Researcher: The target is a plasmid stabilization protein from Methanotrichaceae.

Target sequence: MGTRFEILINKSPQKTLNKLKDKDEKVAKIISDHIIKLEDDPYTPRSGTDIDHIKGSKPPGYRLRIGAQIRVEYNINSFNQTVTITRIHLTKRRKSDYKK

Starting minibinder: MKRFDSADGERVIREALAQGKKSISEVFAEFRRQGFDPKDAGDQLLAILDARERGILPSSDDDDDD

Modelled complex:
């Protein structure tokens, strides 16, 4: 039951995290903490986060949303039990932006 | 349980590499084996990625040409 997934990170998000460490270490640590937790369960969102499917992705793609601004995109390969981080992005969205 | 320090990060990464352990998951297993606190997992990941950028760890196993 406690099957672990291997975490891989593509070059682009790896560079994003390294740059964030220099500019905003607290945010970089938050992202890194959440990425590592995908090792145990990449399907179920933890408190304060959400997970969306990315439509049409191959292999199946997911977006982890951490708070209002942080998004971590990843794919899951269940044959290899591997999570590959494909993109890390911070948005400028304010909460409640699309309210009527 | 040990608190994470950046000097610890590089040392543990080099020790894992000496055992042929290069992947993020393998290096994390080494941090756990040496008794580091999982609360510092984010710092541990950042140390791994920094080591890759600095050339201490290889970025990809598949691109090694002898």
């Amino acid at each position: 039951m406690g099957t672990r997934f291997e975490i891989l990170i593509n070059k682009s998000p790896q560079k994003t995290l390294n740059k964030l460490k220099d500019k905003d270490e607290k945010v970089a640590k938050i992202i890194s903490d959440h990425i590592i937790k995908l090792e145990d369960d990449p399907y179920t969102p933890r408190s304060g986060t959400d997970i969306d499917h990315i439509k049409g992705s191959k292999p199946p793609g997911y977006r982890l949303r951490i708070g209002a601004q942080i998004r971590v995109e990843y794919n899951i390969n269940s044959f290899n039990q591997t999570v590959t981080i494909t993109r890390i992005h911070l948005t400028k969205r304010r909460k409640s932006d699309y309210k009527k | 349980m040990k608190r994470f320090d950046s000097a610890d990060g590089e040392r543990v990464i080099r020790e894992a590499l000496a055992q042929g352990k290069k992947s993020i998951s393998e290096v994390f297993a080494e941090f756990r084996r040496q008794g580091f606190d999982p609360k510092d997992a984010g710092d541990q990941l950042l140390a791994i990625l920094d080591a890759r950028e600095r050339g201490i760890l290889p970025s990809s196993d598949d691109d090694d040409d002898d």

Modeller: Every structure and binding outcome here is computed, not measured.

Researcher: The first round is F28V+L46T. Binder Phe28 rests on target Ile36, and Leu46 on target Lys21, Ala28 and Ser32. Does binding get worse or better?

Modeller: Most likely neither. The predicted pose changes, with Val28 grazing target Thr44 and Thr46 grazing target Tyr62, so this says little about the original site.

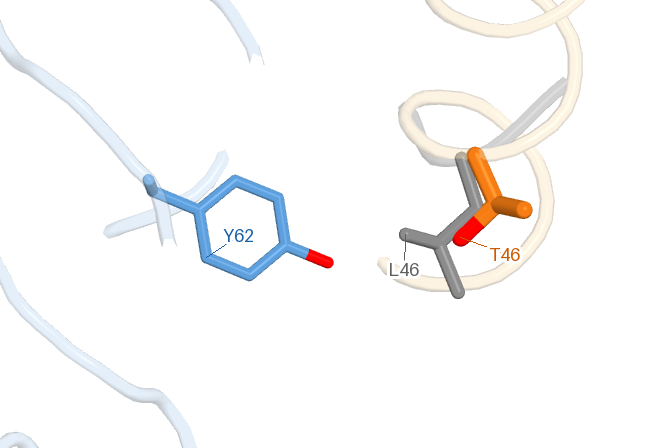
L46T near target Tyr62, with the old binder laid onto the new pose (old side chain gray, new orange, target blue). In every panel, a dashed line is a polar contact in that particular model; only those that persist from model to model count as bonds in the text.

Researcher: Ile24 touches target Ile7 and Ile9, and Leu45 touches target Ile9, Ser32, Ile35 and Ile36. Would I24W+L45N hurt?

Modeller: Yes, it's predicted to hurt badly, and no reliable pose emerges. Tryptophan may crowd this hydrophobic patch, or polar asparagine may be costly to bury.

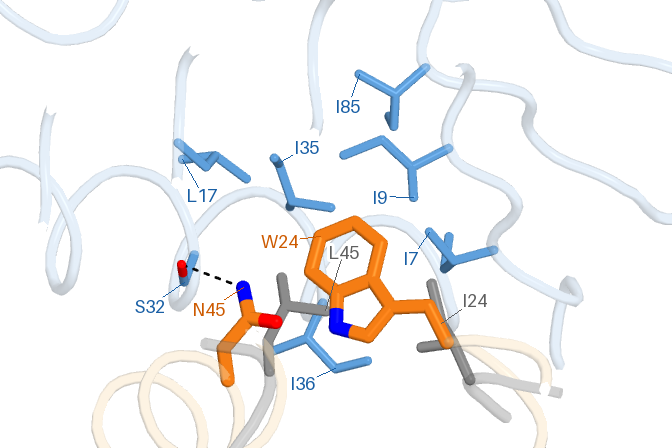
I24W+L45N among target Ile7, Ile9, Ile35 and Ile36.

Researcher: Ala41 meets target Ile36, Leu46 lies against target Ala28, and Arg52 hydrogen-bonds to target Gln14. Should A41E+L46N+R52Y bind worse than the current lead, still the starting design?

Modeller: Yes, far worse in the prediction, with no dependable pose. Putting charged and polar groups against nonpolar surface is a plausible cause.

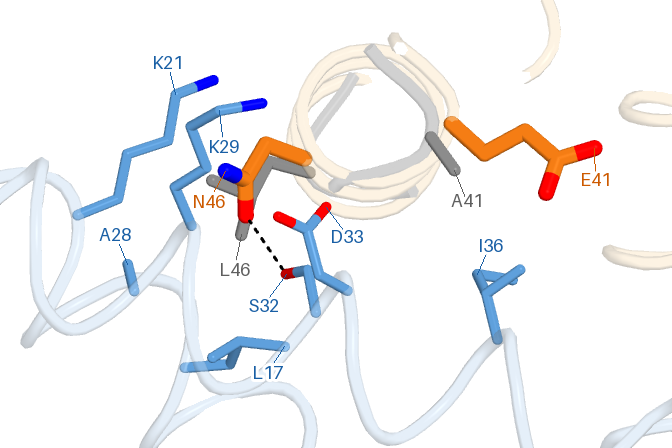
A41E+L46N near target Lys21, Ala28, Ser32 and Ile36.

Researcher: Arg32 forms a salt bridge with target Glu39, Leu46 touches target Ala28, and Leu49 covers target Ile9, Gln14 and Leu17. Should R32H+L46F+L49N go forward?

Modeller: No, it severely undermines predicted binding, leaving no trustworthy pose. Losing Leu49's hydrophobic packing may matter, though the three effects can't be separated.

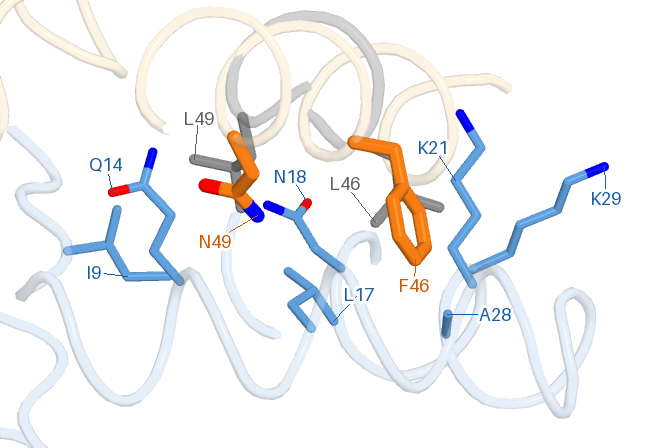
L46F+L49N near target Ile9, Leu17, Lys21 and Ala28.

Researcher: Ser25 touches target Glu6 and hydrogen-bonds to target Ile7's backbone, while Leu45 sits among the target's isoleucines. Is S25N+L45N better or worse?

Modeller: Much worse, most likely, with no credible pose predicted. Both L45N variants fare poorly, suggesting that position needs a nonpolar side chain.

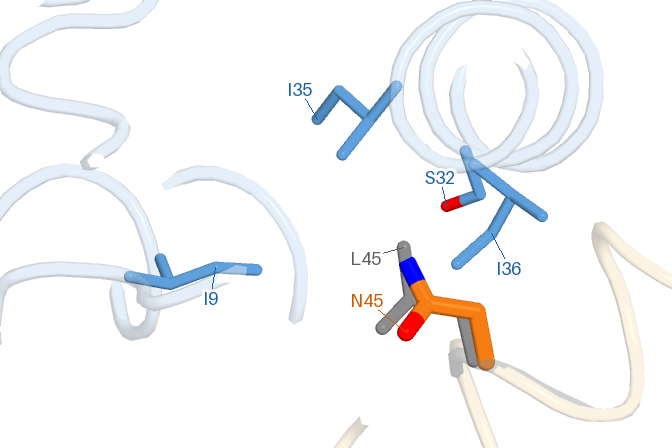
L45N laid onto the earlier pose, beside target Ile9, Ser32, Ile35 and Ile36.

Researcher: Would L45F+L49F hurt? Both leucines contact target Ile9.

Modeller: Yes, it's predicted to hurt. Phe49 keeps its partners, but Phe45 retains only target Ser32 and Ile35. Ile24 loses target Ile9, although Ser25 gains a hydrogen bond to target Glu39. The rings may be too bulky for close packing.

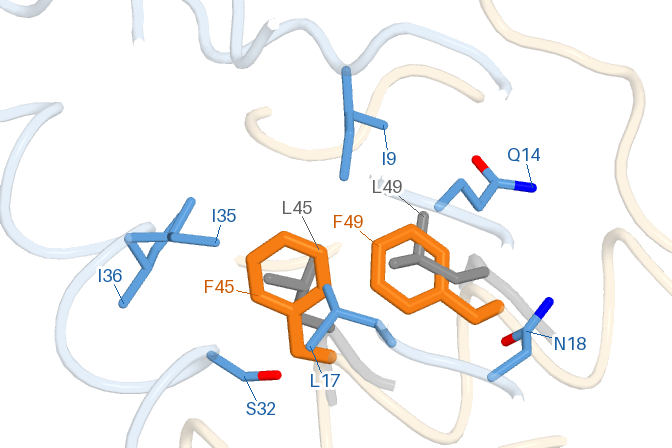
L45F+L49F against target Ile9, Leu17, Ser32 and Ile35.

Researcher: Ser25 bonds to target Ile7, Leu46 touches target Ala28, and Arg52 bonds to target Gln14. Should S25R+L46Q+R52Q bind worse than the current lead?

Modeller: Yes, it's expected to be far worse. Without a reliable pose, contacts can't identify the cause.

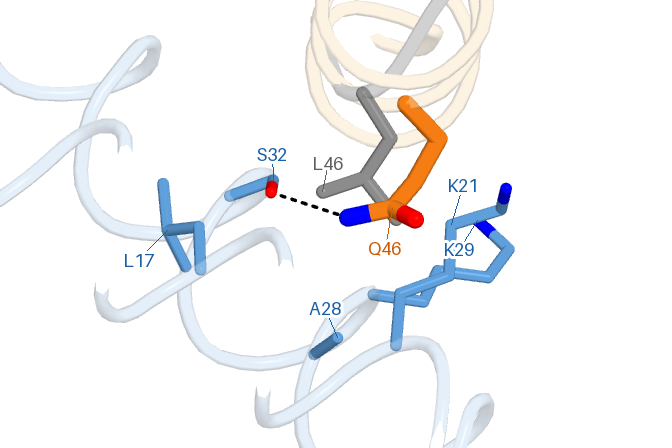
L46Q near target Lys21, Ala28 and Ser32.

Researcher: Should S6E+S25N+D43L+D61A go forward? Ser25 bonds to target Ile7, and Asp43 pairs with target Lys29 near target Glu25. Binder Ser6 and Asp61 lack steady contacts.

Modeller: Yes, it boosts predicted binding and becomes the current lead. Asn25 hydrogen-bonds to the backbones of target Phe5 and Ile7, while Leu43 lies against target Lys29. The added bond, or removing Asp43's repulsion, may help. Against that, Glu6 approaches target Glu25 and Arg32 loses its salt bridge. Ala61 makes no lasting contact.

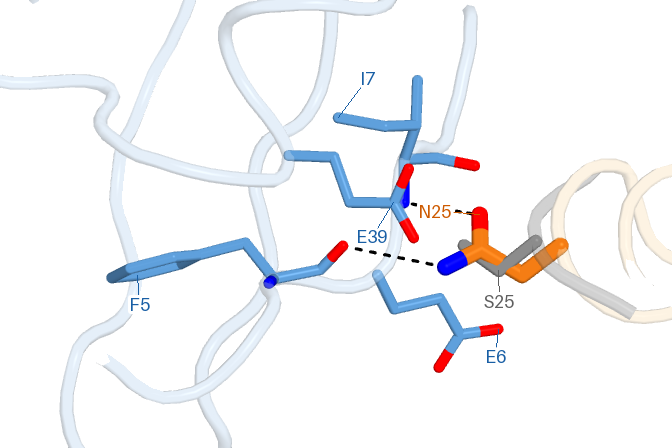
S25N beside target Phe5, Glu6, Ile7 and Glu39.

Researcher: Here Ile24 touches target Ile9, and Leu45 touches target Ser32, Ile35 and Ile36. Is I24L+L45V worse or better?

Modeller: Neither, by prediction, so the lead stays. Leu24 reaches target Ile7, Ile9 and Ile36, while Val45 loses target Ile35. Both remain aliphatic, and gains and losses across the interface may cancel.

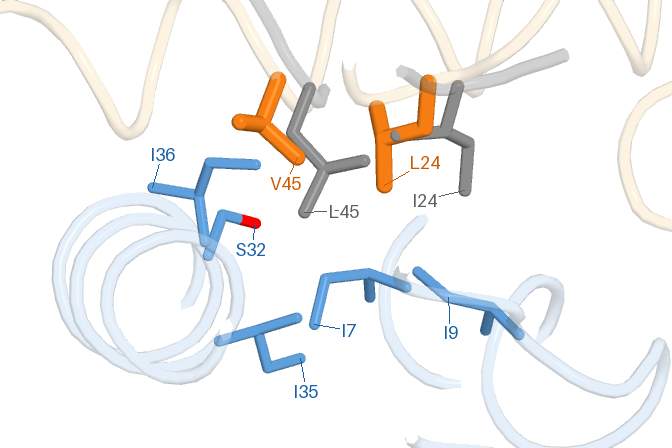
I24L+L45V among target Ile7, Ile9, Ile35 and Ile36.

Researcher: Phe28 rests on target Ile36, and Asp65 has no steady partner. Would F28L+D65N hurt?

Modeller: No, it's actually predicted to help, and both replacements carry forward. Leu28 only brushes target Ile36, Asn65 stays free, and Gly42's backbone gains a hydrogen bond to target Ser32. Leu46 and Arg52 lose some packing. The smaller residue at 28 may let the binder settle differently.

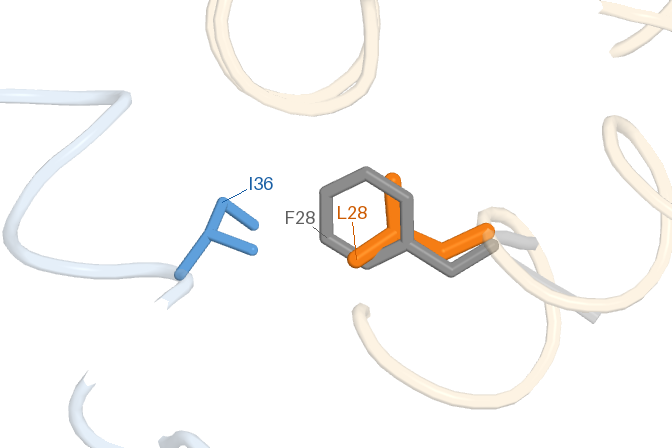
F28L beside target Ile36.

Researcher: Ile24 contacts target Ile7 and Ile9, and Asp64 grazes target Lys11. Should I24L+D64Y bind worse than the current lead?

Modeller: No, it's modelled about the same and isn't kept. Leu24 holds both partners, and Tyr64 skims target Asn10 and Lys11. Asn25 loses its bonds to the target backbone, perhaps offset by new contacts from binder Asp50 and Asp62.

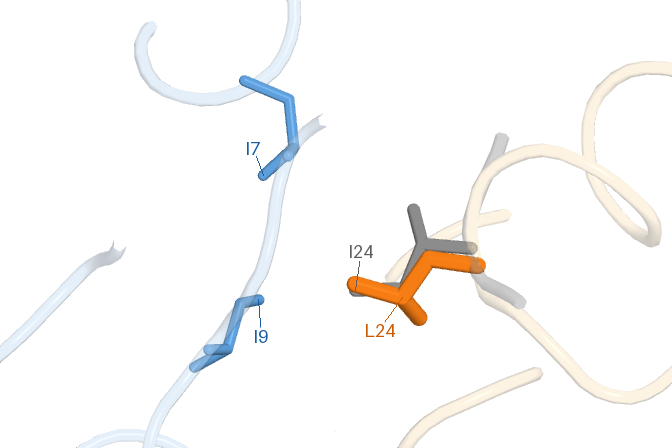
I24L beside target Ile7 and Ile9.

Researcher: Should I24F+N65Y go forward? Ile24 has those same partners, and Asn65 no steady one.

Modeller: No, it weakens predicted binding. Phe24 keeps only target Ile9, and Tyr65 brushes target Asn10. Asn25 loses its backbone partners, and Leu45 loses target Ser32. As with tryptophan, an aromatic ring may fit poorly beside this strand.

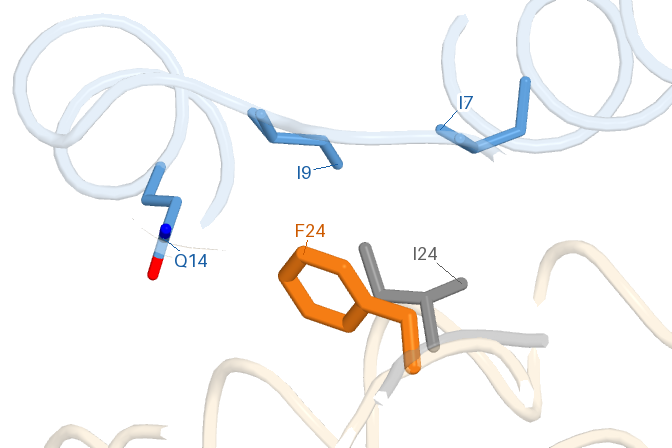
I24F near target Ile7, Ile9 and Gln14.

Researcher: Ser23 grazes target Glu6, and Ala41 meets target Ile36. Is S23Y+A41Y worse or better?

Modeller: Worse, the prediction suggests. The tyrosines keep those partners and Arg52 gains packing against target Gln14, so the contacts don't explain the decline.

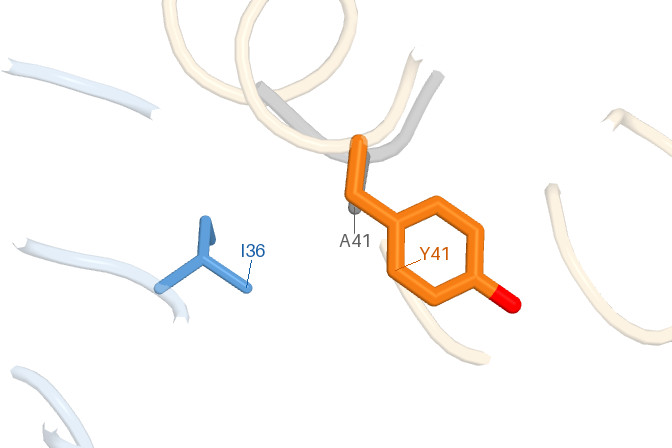
A41Y beside target Ile36.

Researcher: Would K22S+S59N+D66Q hurt? None of these binder loop residues steadily touches the target.

Modeller: No, it's expected to help, and becomes the current lead. Asn59 hydrogen-bonds to target Gln14, Gln66 brushes target Lys11, and Ser22 stays free. Asparagine's longer reach may anchor the loop, though its effect isn't isolated.

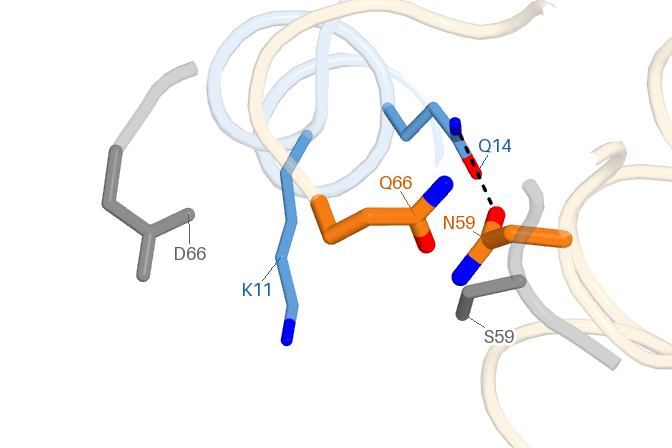
S59N+D66Q near target Lys11 and Gln14, with the old binder laid onto the new pose.

Researcher: Ala41 and Leu43 touch target Ile36 and Lys29, respectively. Asp50's backbone bonds to target Asn18, and Asn59 to target Gln14. Should A41Q+L43V+D50H+N59L bind worse than the current lead?

Modeller: Yes, far worse as modelled. The pose shifts and all four positions lose steady contact. Crowding at 41 or losing the amide at 59 could contribute.

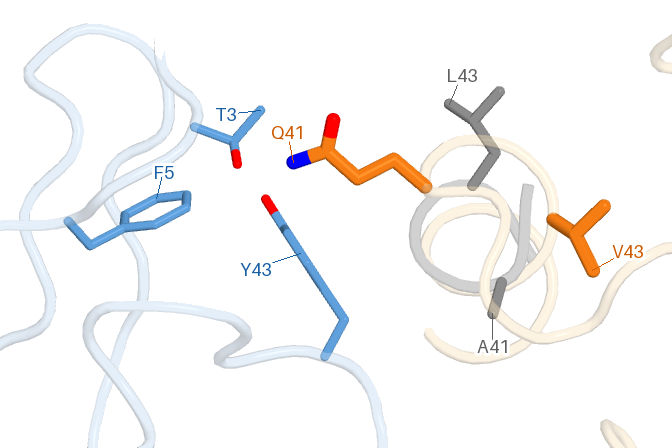
A41Q+L43V with target Thr3, Phe5 and Tyr43, the old binder laid onto the new pose.

Researcher: Should E15D+S23T+S60P go forward? Ser23 skims target Glu6, and the other two lack steady contacts.

Modeller: It's optional, since predicted binding seems unaffected, and the lead stays. Thr23 still skims target Glu6, while Asp15 and Pro60 remain free, so these positions are probably peripheral.

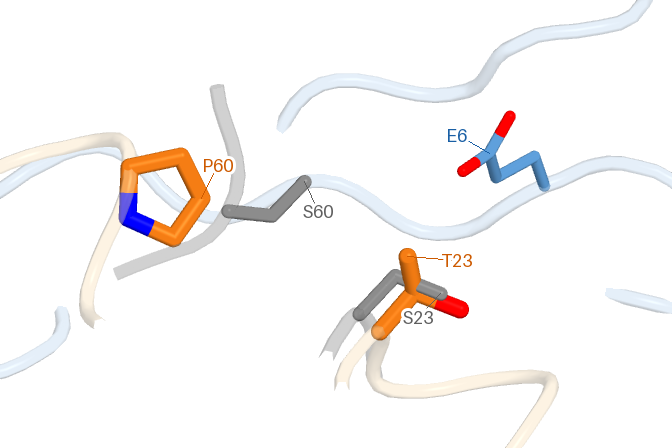
S23T+S60P with target Glu6.

Researcher: Which design is best overall?

Modeller: The one combining S6E+S25N+D43L+D61A, F28L+D65N and K22S+S59N+D66Q. It has a confidently modelled interface and is predicted to bind far better than the start.

Final sequence: MKRFDEADGERVIREALAQGKSSINEVLAEFRRQGFDPKDAGLQLLAILDARERGILPNSADDDNQ

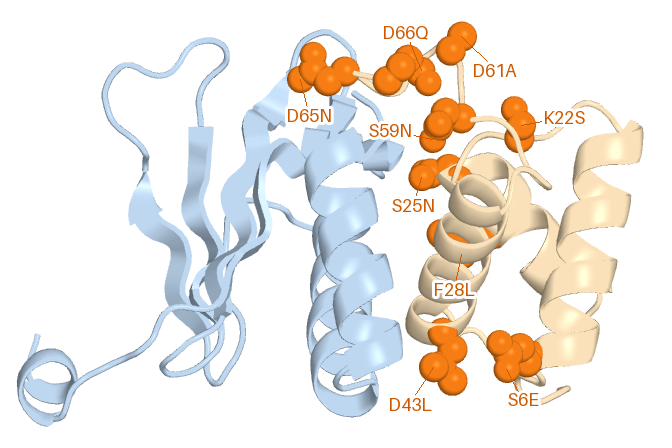
The final complex, target pale blue and binder pale orange, with changed side chains as orange spheres.

Researcher: What does this target want from a binder?

Modeller: The predictions favor an aliphatic core: Ile24 or Leu24 against target Ile9, Leu45 against target Ile9, Ile35 and Ile36, Leu46 against target Ala28 and Ser32, and Leu49 against target Ile9 and Leu17. Small Ala41 fits beside target Ile36, with Leu43 along target Lys29.

Around that core they favor hydrogen bonds: Asn25 to target Ile7's backbone, Asn59 to target Gln14, Asp63 to target Ile9's backbone, and the binder's backbone to target Ser32 and Asn18. They argue against asparagine at binder positions 45, 46 or 49, aromatics at 24 or 45, and larger residues at 41, though each warning rests on combined replacements.